Fitting a nanobody to a SWIM-type domain

How does a binder cover an oily patch when charged side chains and exposed backbone lie all around it? It has to shield the nonpolar surface from water while leaving no buried polar group without a partner. That is the problem posed by this site on a SWIM-type domain-containing protein from Sulfolobaceae. All structures and binding effects here are computed, not measured, and may be mistaken.

The target: MIIITSINNNIVEGLVGARCAAGHYKVKIKINEFKIVDSECECGQKFCRHTVQLYLHYMRVKNNVNHHKTIG

The starting nanobody: AVQLQASGGGFVQPGGSLRLSCAASGFTGSYSSMGWFRQAPGKEREFVSSILSVIGDTNYADSVKGRFTISRDNSKNTVYLQMNSLRAEDTATYYCAKSVLDPGYGFTDYWGQGTQVTVSS

Predicted structure:
């Protein structure tokens, strides 16, 4: 389960769940057009798999929103 | 040893099309982004387009949206940039780039030698 909680310019914050277990990690990423530039995660690891999961989710959401806006 | 080989540049008239290719070899890892940057004489290198290795999502600079399309062929480890409706301002050296995640440490960027695209009236 991945939930985006904030989008401010190039900074995305969210909750990334452990597999199907209880609990979530609070994750914050700084991005550019090409990659994750910096990250923070409650798991204590920079550039961890939770940061990648949040980024991929954000990119899917961003592309769907931009696609709808571009058509509208 | 890792390698990025960009090809497909050339001379084309305004309104024309070119297709760039970038073949990647020697890379290992789970997550990366591949894409294209360009640099015209006297200007800073700028982002053109990228594609994510895992989900295939794409990104484009505003100046090329609707004219350029990035795609990939995973069986050949190759990324393509289809450039349509070319303009004089698209004249530049186009560089293929790959950024590979090393978990815990960050992304490492790799660059090809570039291919020249010249759009002349």
């Amino acid at each position: 389960m991945i939930i985006i909680t904030s989008i401010n310019n190039n900074i995305v914050e969210g909750l990334v769940g452990a597999r199907c277990a209880a609990g979530h990690y609070k994750v914050k990423i700084k991005i550019n057009e090409f990659k994750i530039v910096d990250s923070e995660c409650e798991c204590g690891q920079k550039f961890c798999r939770h940061t990648v999961q949040l980024y991929l989710h954000y990119m899917r959401v961003k592309n769907n929103v931009n696609h709808h806006k571009t058509i509208g | 040893a890792v390698q990025l080989q960009a090809s497909g540049g050339g001379f084309v008239q305004p309104g024309g099309s070119l297709r760039l290719s970038c073949a990647a070899s020697g890379f290992t890892g789970s997550y990366s982004s591949m894409g294209w940057f360009r640099q015209a004489p006297g200007k800073e290198r700028e982002f053109v387009s990228s594609i994510l290795s895992v989900i295939g999502d794409t990104n484009y600079a505003d100046s090329v949206k609707g004219r350029f399309t990035i795609s990939r062929d995973n069986s050949k480890n190759t990324v393509y940039l289809q450039m349509n409706s070319l303009r004089a301002e698209d004249t530049a050296t186009y560089y293929c780039a790959k950024s590979v995640l090393d978990p815990g440490y960050g992304f490492t960027d790799y660059w090809g030698q570039g291919t020249q695209v010249t759009v002349s009236s």

Numbering runs sequentially along each chain, without an antibody scheme. Each round makes one replacement in the running best, initially the starting nanobody.

1. In the binder's CDR3 loop, A97 rests against target F34. Which way does affinity move with A to G at position 97? It is predicted to stay about level, so alanine remains. The variant cannot be placed reliably on the target, so contacts offer no explanation.

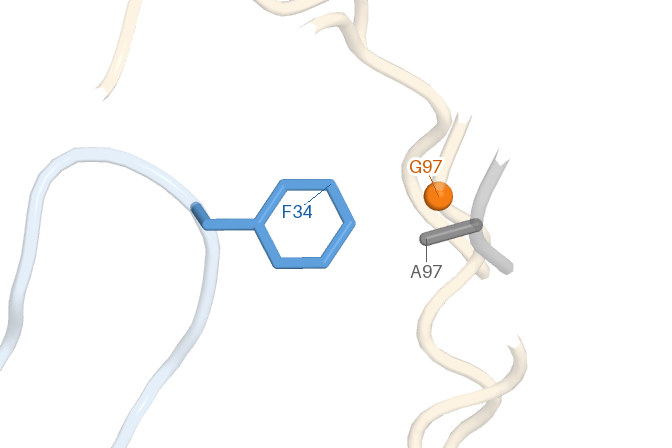
A to G at position 97 beside target F34, with the old residue in gray, the new in orange and the target in blue. These views use one predicted model apiece and draw its polar contacts as dashes; the discussion ignores those that don't recur across predictions.

2. L101, also in CDR3, lies against target F47. Is L to M at position 101 enhancing, reducing or neutral for affinity? About neutral, by prediction, and leucine stays. Methionine keeps that contact and reaches target V52, perhaps too small a gain to offset its flexibility.

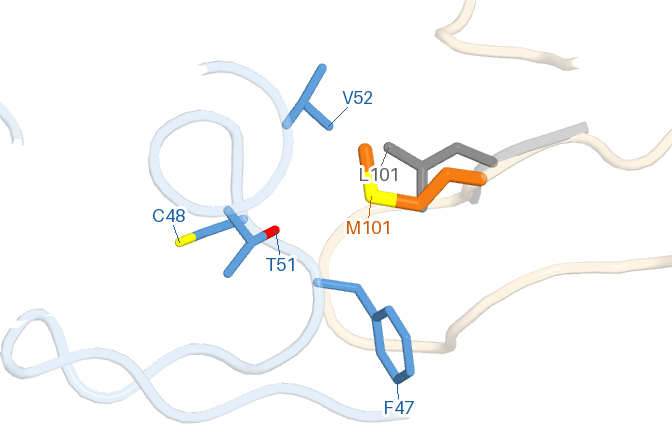
L to M at position 101, with target F47, C48, T51 and V52.

3. F107 in CDR3 contacts target K35, I36 and F47. What does F to R at position 107 mean for binding? Reduced binding is predicted, and the replacement is dropped. No dependable structure emerges, but a positive charge plausibly sits badly among nonpolar groups and beside a lysine.

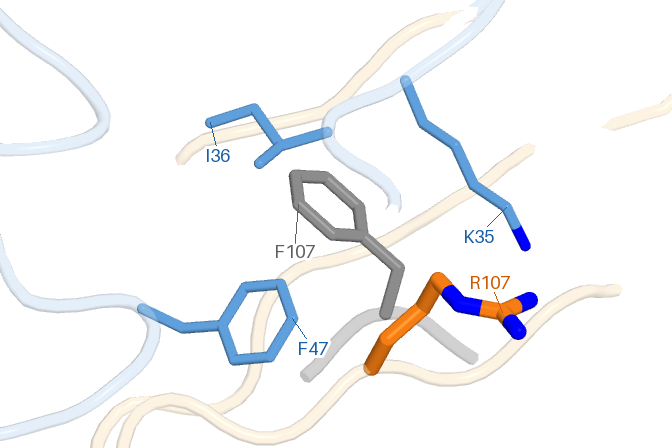
F to R at position 107, overlaid on the earlier design's pose, with target K35, I36 and F47.

4. P103 in CDR3 only grazes target F47. Is P to Y at position 103 harmful or helpful? Helpful, the prediction says, and this becomes the running best. Tyrosine lies against target C48, R49 and V52, while binder G104 gains a backbone-to-backbone hydrogen bond with target F47. Either the added contact or release from proline's rigidity could be responsible.

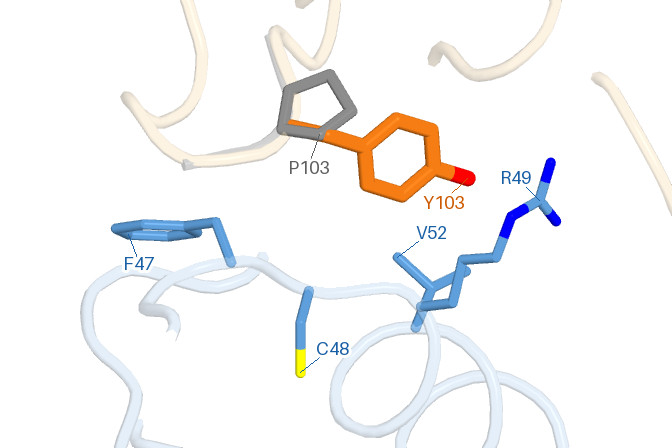
P to Y at position 103, with target F47, C48, R49 and V52.

5. G35 in CDR1 scarcely meets target F34. With G to N at position 35, does the binder hold on as well as before? No, its predicted hold is far weaker, so glycine stays. The variant's placement is uncertain, but there may be no room for a side chain beside the target's ring.

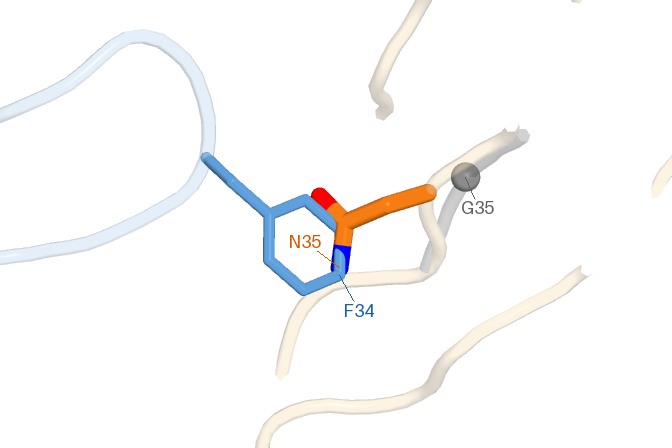
G to N at position 35, overlaid on the earlier design's pose, with target F34.

6. I55 in CDR2 leans on the target's helical L56 and R60. Where does affinity go with I to G at position 55? Sharply upward in the prediction, giving a new running best. The glycine backbone hydrogen-bonds to R60. Binder V54 now meets target L56, and binder D57 settles against target M59 and R60 while losing a hydrogen bond to N63. A small, flexible residue probably lets the loop fit the helix better.

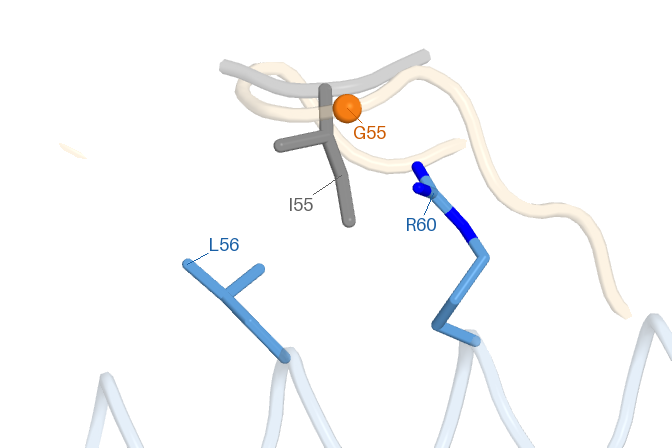
I to G at position 55, with target L56 and R60.

7. N59 in CDR2 hydrogen-bonds to target K62 and the backbone of target E33. How should we classify N to R at position 59? As strongly affinity-reducing, by prediction, so asparagine stays. Arginine bonds to the target's N32 backbone and touches E33 and M59, but brings its charge near K62. Repulsion and the loss of the original bonds likely outweigh the gains.

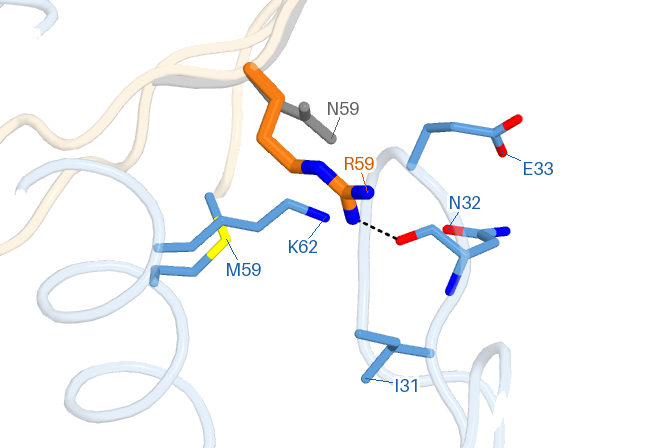
N to R at position 59, with target I31, N32, E33, M59 and K62.

8. D57 in CDR2 lies against target M59, R60 and N63, forming a salt bridge with R60. What follows from D to T at position 57? Weaker computed binding, and aspartate is kept. Threonine still touches M59 and N63 but loses R60, and binder T58 loses its backbone hydrogen bond to N63. A side chain branching so near the backbone may fit poorly here.

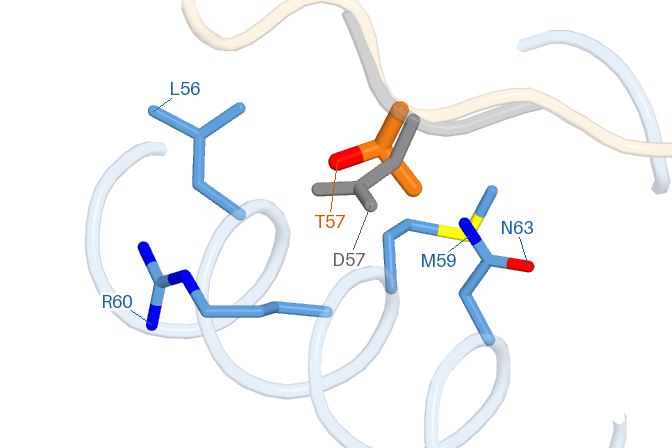
D to T at position 57, with target L56, M59, R60 and N63.

9. S50 in CDR2 touches target F34 and hydrogen-bonds to the target's E33 backbone. Does S to L at position 50 help or harm? It is predicted to harm, and is set aside. Leucine still meets F34 but cannot make the bond, and binder D57 and T58 each lose a contact with target N63. A small polar group seems better suited.

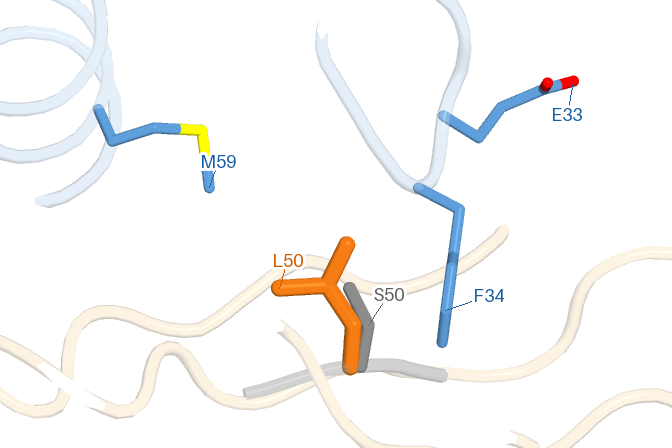
S to L at position 50, with target E33, F34 and M59.

10. Y105 in CDR3 just brushes target F47. Is the grip as good after Y to K at position 105? Yes, about as good in the model, and the running best is unchanged. Lysine only skims target K46 and F47, suggesting that this position contributes little.

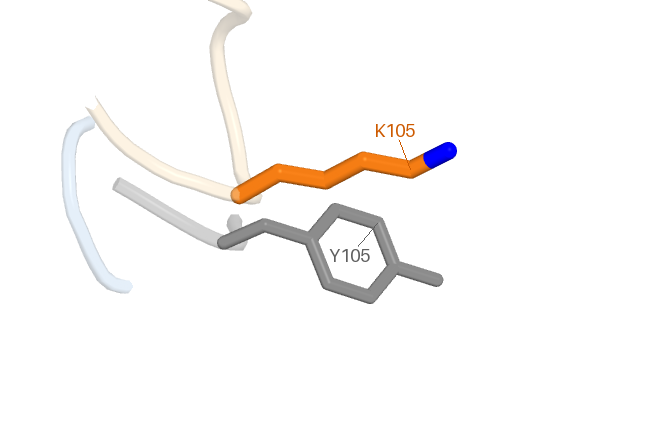
Y to K at position 105, with no target residue near enough to be drawn.

11. Binder F107 still sits against target K35, I36 and F47. In which direction does F to M at position 107 move affinity? Upward, by prediction, and methionine joins the running best. It keeps K35 and I36 and gives up F47, while binder S99 and D109 now press against K35. An uncharged, pliable chain may preserve the nonpolar contact while letting its neighbours close in.

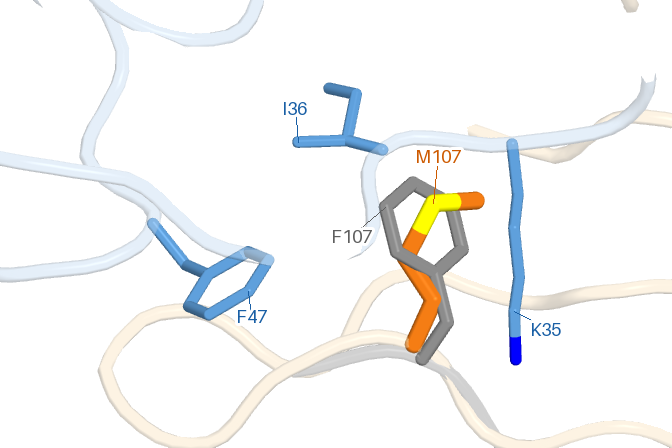
F to M at position 107, with target K35, I36 and F47.

12. T58 in CDR2 hydrogen-bonds to target N63 through both backbone and side chain. Is T to P at position 58 enhancing, reducing or neutral? It reduces predicted affinity, so threonine stays. Proline's backbone bonds to target K62 instead. Binder D57 trades its packing against target M59 and R60 for a backbone bond to M59, and binder G55 loses its bond to R60. Lacking both a hydroxyl and an amide hydrogen, rigid proline probably unsettles this network.

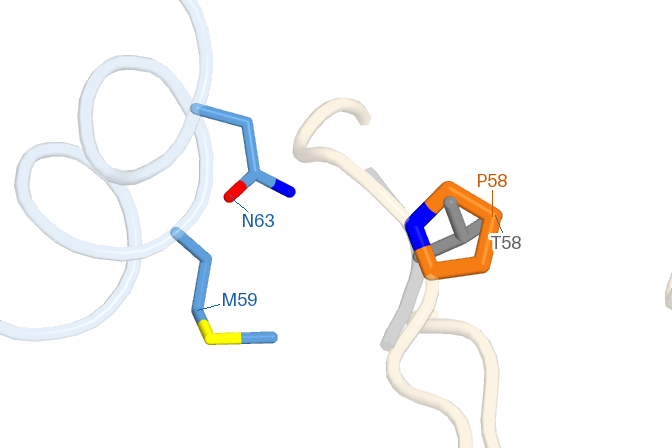
T to P at position 58, with target M59 and N63.

13. Y31 in CDR1 now rests on target V52 and Y55. What is the consequence of Y to F at position 31? Enhanced binding is predicted, and the replacement is carried forward. Phenylalanine keeps both contacts and adds target L56, presumably because a ring without the hydroxyl better suits this oily helical face.

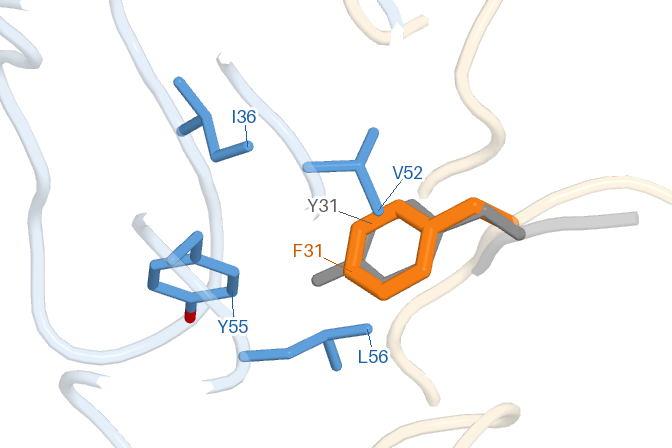
Y to F at position 31, with target I36, V52, Y55 and L56.

14. L52 in CDR2 nestles against target Y55 and M59. Is L to H at position 52 harmful or helpful? Very harmful, according to the prediction, so leucine remains. Histidine keeps both contacts and even hydrogen-bonds to Y55, but binder G55 and T58 lose bonds to target R60 and N63, respectively. Burying a polar ring likely costs more than the new bond repays.

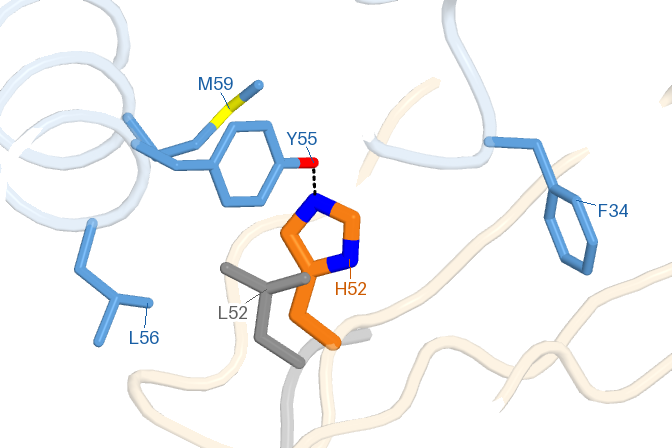
L to H at position 52, with target F34, Y55, L56 and M59.

15. Binder M34 in CDR1 makes only glancing contact with target F34. Does the binder hold on as well with M to W at position 34? Yes, about as well by prediction, and methionine stays. Tryptophan hardly reaches the target either, which may explain the tolerance, although binder N59 gains contact with target M59.

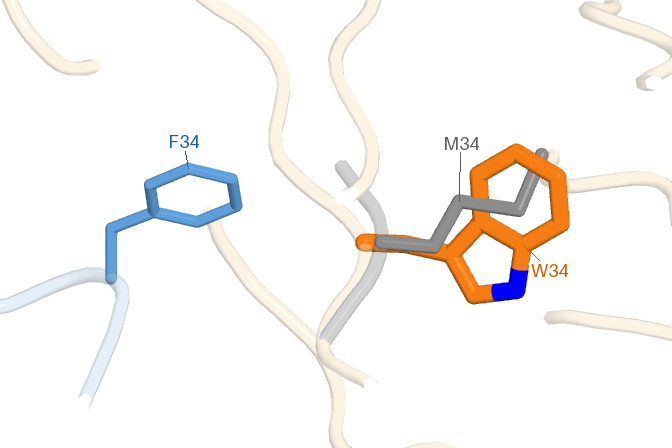
M to W at position 34, with target F34.

16. Binder Y103 covers target C48, R49 and V52. Which way does affinity go with Y to I at position 103? Essentially nowhere, in the computation, so tyrosine is retained. Isoleucine merely brushes target Q45, K46, F47 and C48, and binder G104 loses its bond to target F47. Since these losses cost so little, the gain in round 4 may owe more to removing proline.

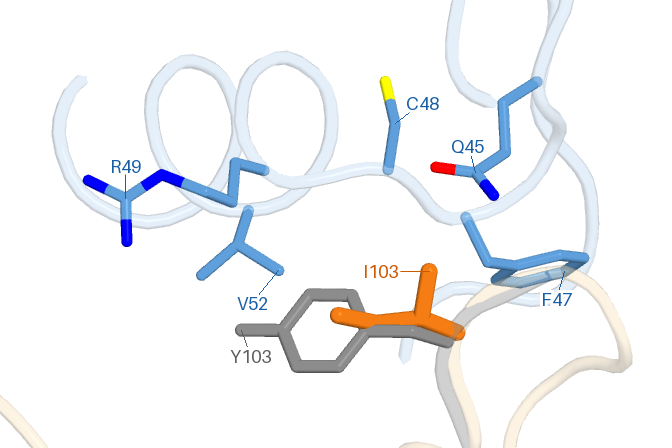
Y to I at position 103, with target Q45, F47, C48, R49 and V52.

17. Binder D57 still contacts target M59, R60 and N63, with its salt bridge to R60. How would you classify D to N at position 57? As roughly neutral for predicted affinity, and aspartate stays. Asparagine touches the same residues, although the salt bridge and binder G55's bond to R60 disappear. Set beside threonine, this suggests that shape matters more here than charge.

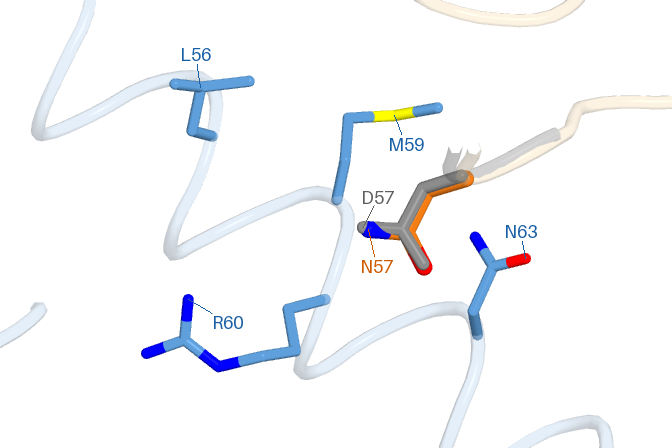
D to N at position 57, with target L56, M59, R60 and N63.

The best design overall combines Y to F at position 31, I to G at position 55, P to Y at position 103 and F to M at position 107. It is predicted to bind far better than the start, and its interface is modelled with confidence.

Its sequence: AVQLQASGGGFVQPGGSLRLSCAASGFTGSFSSMGWFRQAPGKEREFVSSILSVGGDTNYADSVKGRFTISRDNSKNTVYLQMNSLRAEDTATYYCAKSVLDYGYGMTDYWGQGTQVTVSS

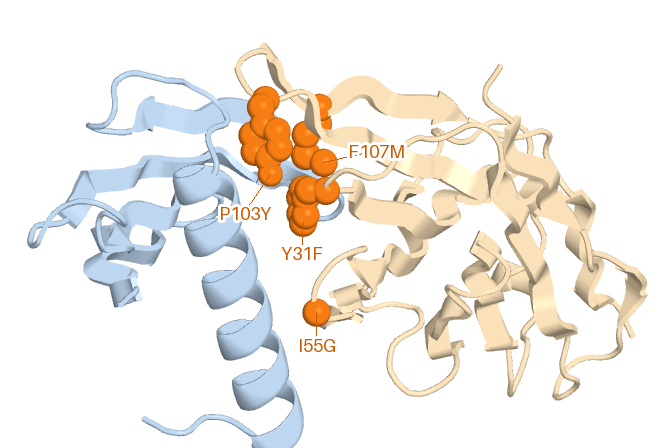
The whole final complex, with the target in pale blue, the binder in pale orange and the side chains that differ from the start as orange spheres.

So what does this target want? Against its helical V52, Y55, L56 and M59, the predictions favor nonpolar side chains, supplied by binder F31, L52 and V54. Beside these they favor glycine at 55, aspartate or asparagine at 57, and threonine at 58 to bond with target N63. Around target E33 and F34, they favor compact hydrogen-bonding residues, binder S50 and N59, and no side chain at 35. Binder S33, F37 and F47 also line this patch, though they go untested.

In CDR3, the predictions favor flexible, nonpolar methionine at 107 against target K35 and I36, where binder D109 supplies a salt bridge. Tyrosine or isoleucine serves at 103, while positions 34, 97, 101 and 105 tolerate the replacements tried. The predictions advise against arginine at 59 or 107 near the target's lysines, added bulk at 35 or 50, a polar ring at 52, threonine at 57, and proline at 58 or 103.